Fitting a nanobody to an HTH cro/C1-type domain protein

A glutamate on a target helix, ringed by serines of the starting nanobody, is the landmark of this binding site. The target is an HTH cro/C1-type domain-containing protein from Alphaproteobacteria, or possibly one domain of it. However plausible they look, the structures and binding effects described here are computed, not measured.

Target sequence: MSKDEFRQLRANLGMSRIECAKYLGLSSAEDIILFENGTSDIKPEYTKILAVLDSKIETAVILEVDLFSQSAERNVILVRFLTDDEFALYEPEFFDELGSASVHGAFVRRTKRAIERIGGEVTVAYMDSEFYQTWLSVNDFDDSREIRVTWVRQQIRGLAK

Starting nanobody: QVQLQESGGGLVQAGGSLKLSCTASGLPISNIAVGWFRQIARKKREFVASISSSTGRTNYLDSVKGRFIISRDDAKNTLYLQMNSLKPEDTAVYYCAALSFMSKGTNPEDNFYWGQGTQVTVSS

Numbering runs sequentially along each chain and follows no antibody scheme. Every substitution is made in the nanobody, and each variant is compared with its parent, the best design up to that point.

What does F101Y do in CDR3? Predicted binding stays about the same, and the parent is kept. Like phenylalanine, tyrosine rests against target A60, F94 and F107 and hydrogen-bonds through its backbone to E64. The added hydroxyl finds no evident partner.

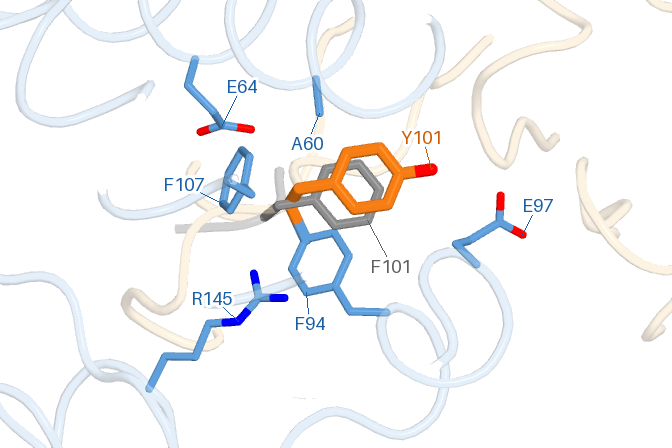
F101Y is shown with the old side chain in gray, the new one in orange, and target residues including A60, E64, F94 and F107 in blue. In every panel, a dashed line is a polar contact in that particular model; the description keeps to bonds found in a majority of the models.

What follows from T55N in CDR2 with S103A and F112Y in CDR3? This variant is predicted to bind more tightly and becomes the parent. Position 55 still has no steady contact, A103 lies against target R145 as serine does, and Y112 only grazes the target. Elsewhere, binder K104 gains a salt bridge to target E64 and binder N111 a backbone hydrogen bond to target R145, while binder S54 loses hydrogen bonds. The benefit may be indirect, and no single substitution can claim it.

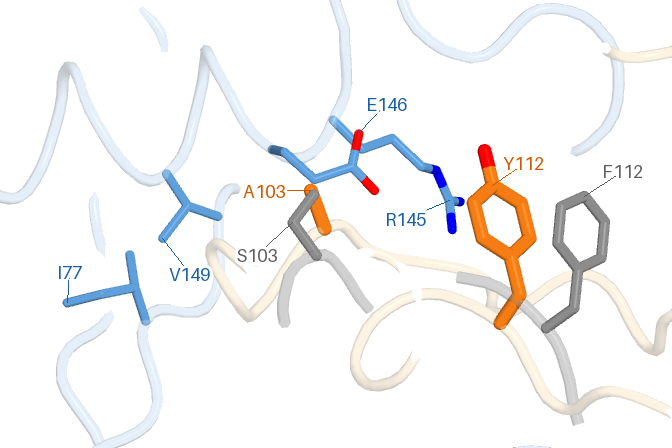
S103A and F112Y appear with target I77, R145, E146 and V149.

How do N31D in CDR1 and Y113L in CDR3 fare together? The pair is predicted to bind more weakly and is dropped. D31 keeps the asparagine's contacts with target S55, K56 and T59. L113 still touches target L63 and L67 but cannot make the tyrosine's hydrogen bonds to D66 and Q70. That loss may contribute, as may the loss of the bonds just gained by binder K104 and N111.

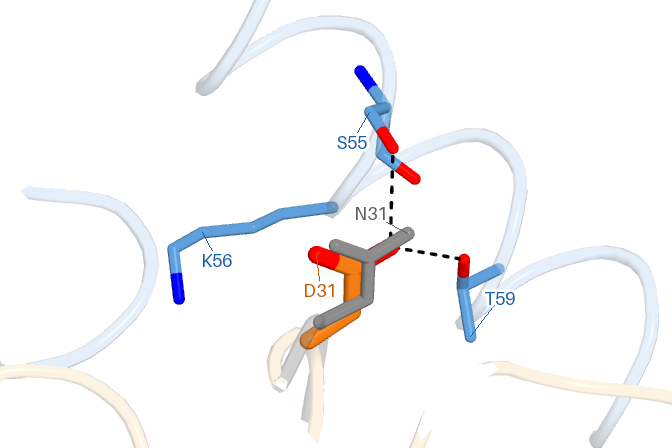
N31D sits beside target S55, K56 and T59.

What about P108R in CDR3? With arginine here, the nanobody is predicted to bind far more tightly, and this variant is the new parent. Proline touches target E146, whereas the longer arginine reaches P92. Binder F101 also resettles, leaving target A60, E97 and L98 for L78 and E91. Removing a rigid proline may let the loop seat itself better; the new charge forms no salt bridge in this model.

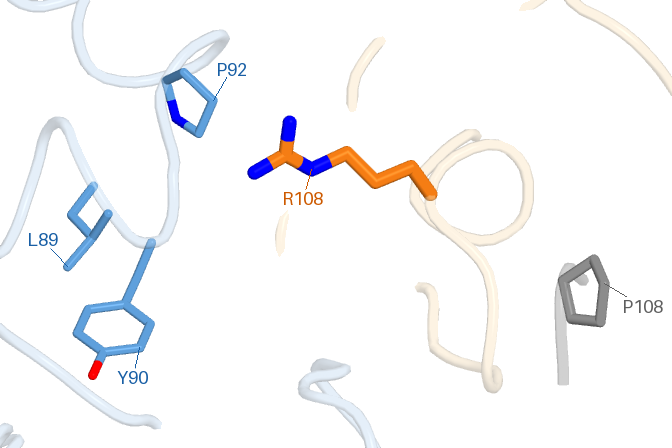
P108R is shown near target L89, Y90 and P92, with the old binder laid onto the new pose.

What happens when CDR3 takes L99F, R108I and Y113L? The result is predicted to bind more weakly, so the parent stays. F99 keeps target F94 but loses E93, I108 leaves target P92 and merely brushes E146, and L113 retains target L63 and L67. The pose shifts, and binder F101 gives up its new contacts with target L78 and E91. This suggests that the combination partly undoes the loop's resettling.

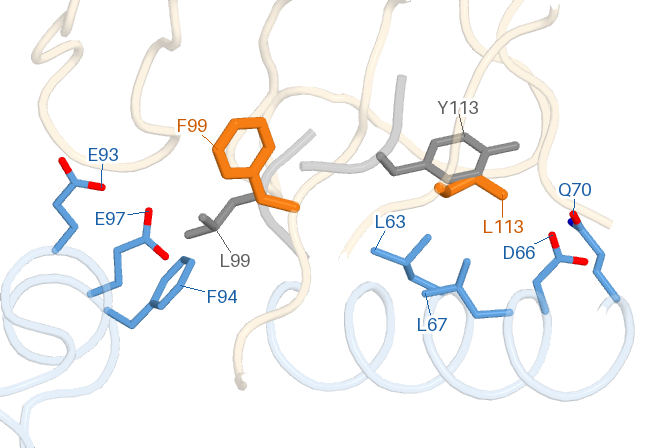
L99F and Y113L are drawn with target residues including L63, L67, E93 and F94.

Does S100T, one extra methyl group in CDR3, make a difference? The variant is predicted to bind far more weakly and is set aside. Threonine keeps the hydrogen bond to target E64 and adds packing against L63 and E64, but the backbone hydrogen bond to R145 disappears. Branching so close to the backbone may disturb the loop's shape.

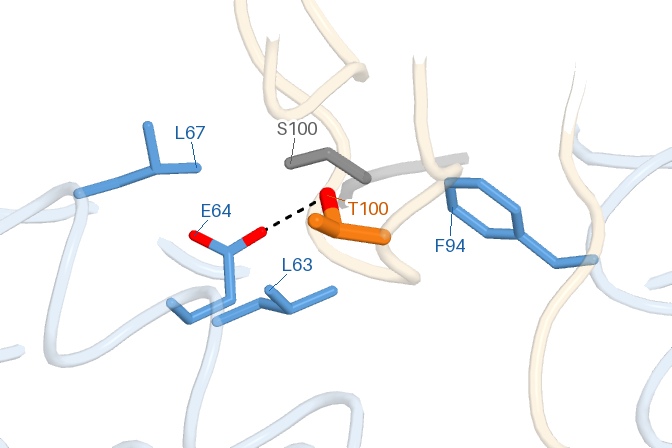
S100T lies among target L63, E64, L67 and F94.

What comes of S54R and R57I in CDR2? Predicted binding hardly moves, and neither is carried forward. Position 54 trades a hydrogen bond to target K56 for contact with Y23, and position 57 loses its salt bridge to target D96. Either these contacts matter little or their effects cancel.

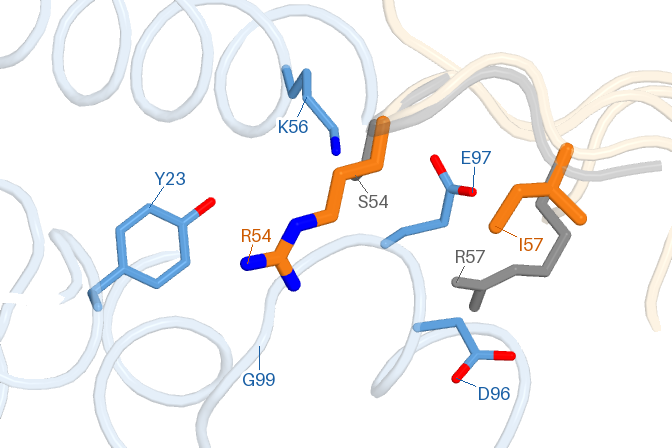
S54R and R57I appear with target Y23, K56, D96 and E97.

How does CDR3 respond to L99V and Y112T? This nanobody is predicted to bind far more weakly and is discarded. In the parent, L99 rests on target E93 and F94, and Y112 both touches and hydrogen-bonds to E93. The shorter side chains may fail to reach this patch, but the variant has no reliable modelled pose in which to check.

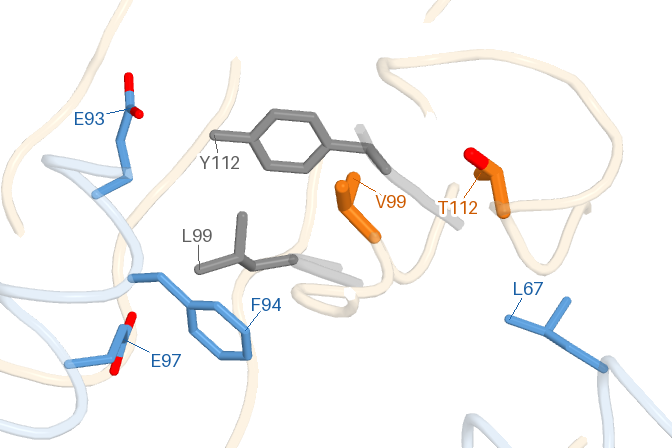
L99V and Y112T are shown with target L67, E93, F94 and E97.

And L27N in CDR1 with Y112N in CDR3? Binding is predicted to be far weaker, leaving the parent in place. The substitutions remove a leucine that lies against target T59 and the tyrosine that engages target E93. The modelled placement is too uncertain to reveal new contacts. Both this variant and the previous one lose binder Y112, which hints at its value without isolating it.

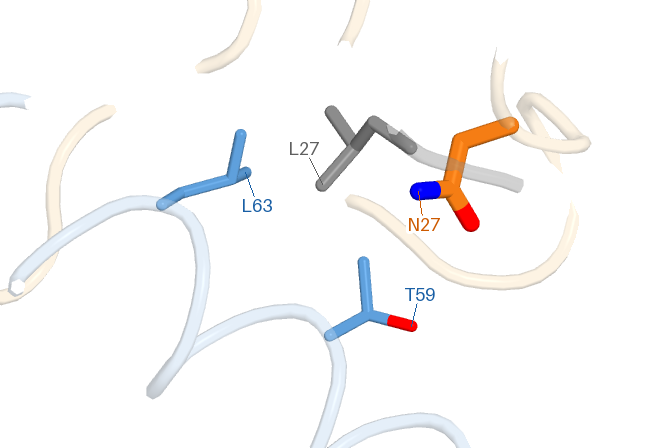
L27N is drawn beside target T59 and L63.

What does A33R do in CDR1? The variant is predicted to bind more tightly and takes over as parent. Alanine touches only target E97, the landmark glutamate. Arginine stretches along target E93 and E97 and forms salt bridges with D96 and E97, while binder R108 gains one with target E93. A long, positive side chain appears well matched to this acidic cluster.

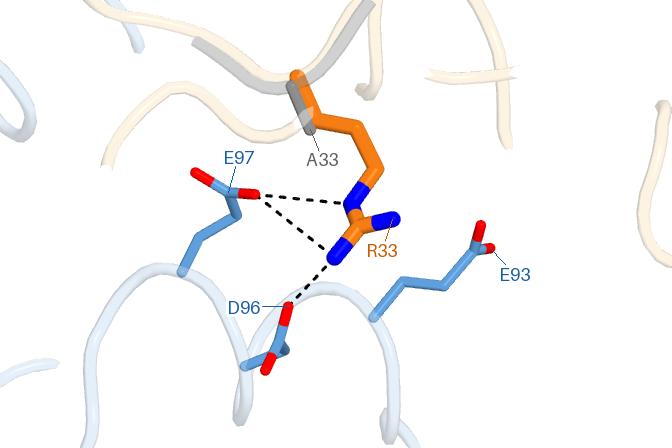
A33R faces target E93, D96 and E97.

What if CDR3 receives S100P? With proline, the design is predicted to bind far more weakly, so serine stays. P100 touches target L63 and E64 but loses both the hydrogen bond to E64 and the backbone bond to R145, and the pose shifts. Proline lacks a hydroxyl and a backbone NH, and its ring probably constrains the loop unfavorably here.

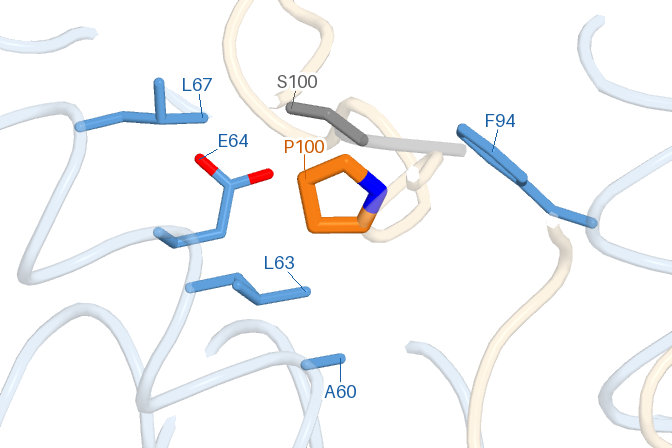
S100P appears among target A60, L63, E64, L67 and F94.

What is the effect of R57T alone in CDR2? The variant is predicted to bind about as tightly as the parent, which is retained. Threonine makes no lasting contact, so the salt bridge to target D96 goes. Binder R108 also loses its bridge to target E93 and comes near the like charge of R148. These salt bridges seem to add little.

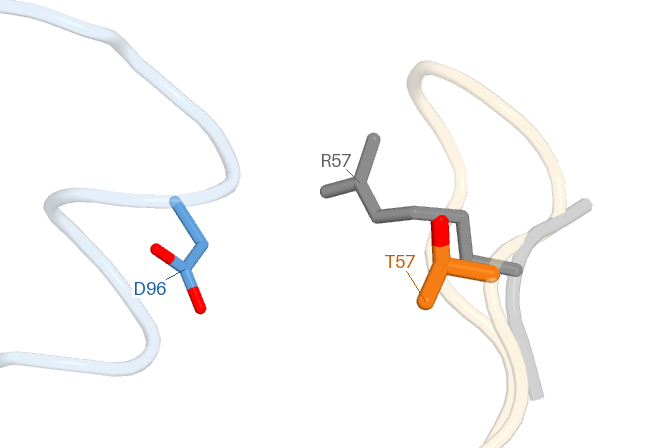
R57T is shown with target D96.

Where do R33N in CDR1 and R108H in CDR3 lead? They give a variant predicted to bind far more weakly, and both arginines stay. N33 hydrogen-bonds to target E97 and the H108 backbone to target E146, but the salt bridges from both positions vanish. Binder F101 also slips away from target L78, E91 and H104. Lost charge pairing and altered loop seating could both contribute.

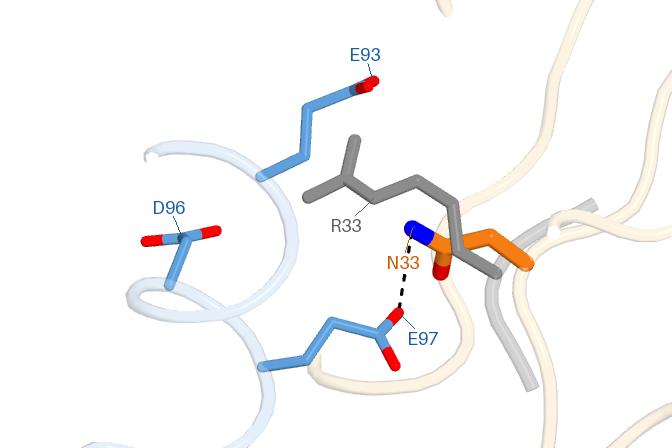
R33N sits next to target E93, D96 and E97.

How do A103I and Y113N play out in CDR3? Much weaker binding is predicted, and neither is kept. I103 exchanges the alanine's backbone bond to target R145 for one to V79, and presses against V79, F81, E91 and F94. N113 stays on target L63 and L67 and bonds to D66. The pose shifts, however, and binder V2, L27 and P28 lose contacts, so the local gains may come at the expense of the overall fit.

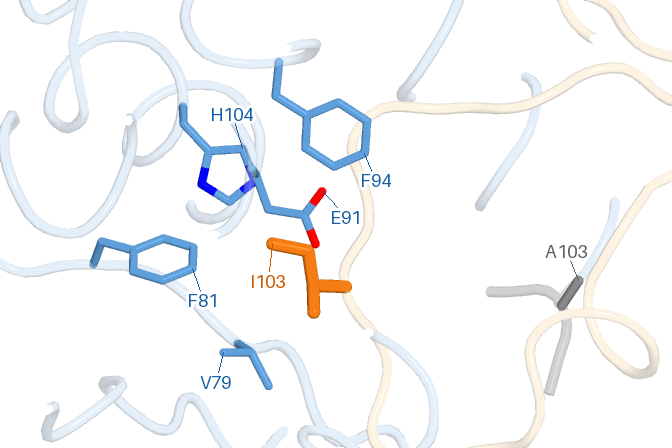
A103I is shown near target V79, F81, E91 and F94, with the old binder laid onto the new pose.

What about A103P by itself? Predicted binding is essentially unchanged, and alanine remains. Proline lies against target R145 and V149 in place of the backbone bond to R145. Binder S100 and F101 lose hydrogen bonds while new packing appears nearby, in what looks like an even trade.

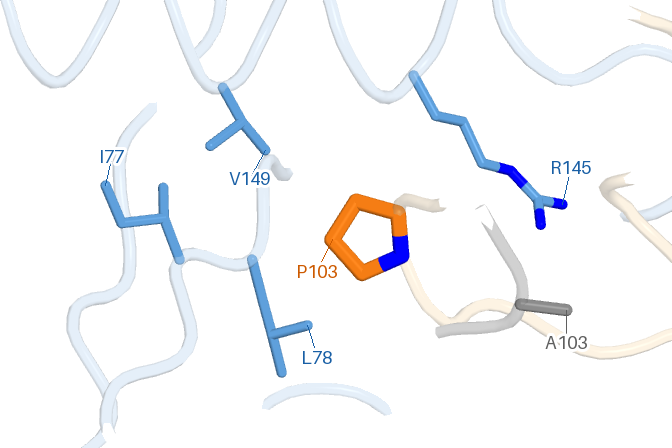
A103P appears with target I77, L78, R145 and V149, with the old binder overlaid on the new pose.

What do S100F and F101Y do side by side in CDR3? Together they are predicted to make the nanobody bind more tightly, and both are kept. F100 gives up the serine's hydrogen bond to target E64 but covers L63, E64 and L67. Unlike threonine and proline, it preserves the backbone bond to target R145. Y101 keeps the phenylalanine's contacts, touches target R145 and adds a hydrogen bond to the V79 backbone. F101Y is neutral in the starting design, so its hydroxyl may need the resettled loop, or the gain may come from F100.

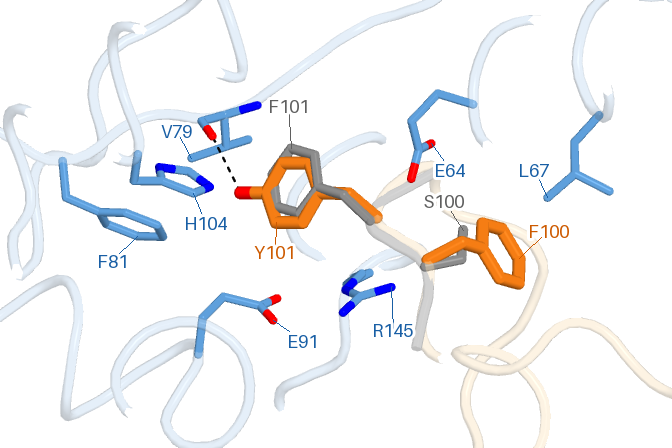
S100F and F101Y are drawn with target residues including E64, L67, V79, E91, H104 and R145.

This last variant is the best design overall. It is predicted to bind far more tightly than the start, with a confidently modelled interface, and carries A33R, T55N, S100F, F101Y, S103A, P108R and F112Y.

Final nanobody: QVQLQESGGGLVQAGGSLKLSCTASGLPISNIRVGWFRQIARKKREFVASISSSNGRTNYLDSVKGRFIISRDDAKNTLYLQMNSLKPEDTAVYYCAALFYMAKGTNREDNYYWGQGTQVTVSS

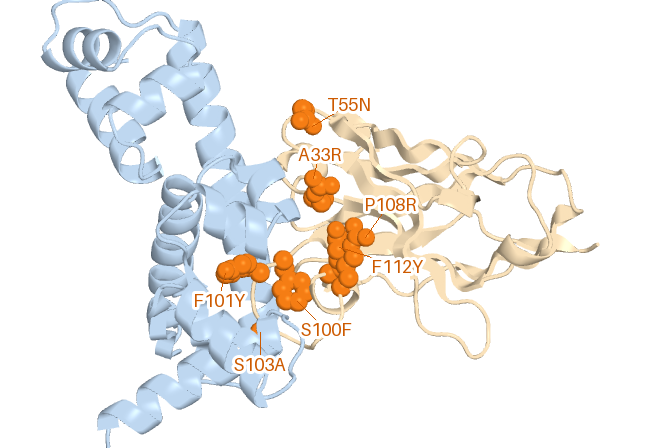
The whole final complex shows the target in pale blue and the binder in pale orange, with side chains that differ from the start as orange spheres.

What, then, does this target want from a binder? The predictions favor an aromatic center in CDR3, with F100 over target L63 and L67, and Y101 among target L78, F94, H104 and F107. Backbone hydrogen bonds tie this stretch to target E64 and R145, and binder M102 and Y113 extend the hydrophobic contact. The clearest single gains come from arginine at binder position 108, which may help seat the loop, and at 33, facing target E93, D96 and E97. Binder L99 and Y112 near target E93 also look worth keeping, as do binder L27 and Y113, though each is changed only in combination.

The predictions disfavor threonine or proline at binder position 100, and combinations that remove R108 or shorten Y112. Position 103 accepts alanine or proline, while isoleucine there is suspect, and position 57 can do without its charge. Added contacts appear to help only when the rest of the interface stays well seated.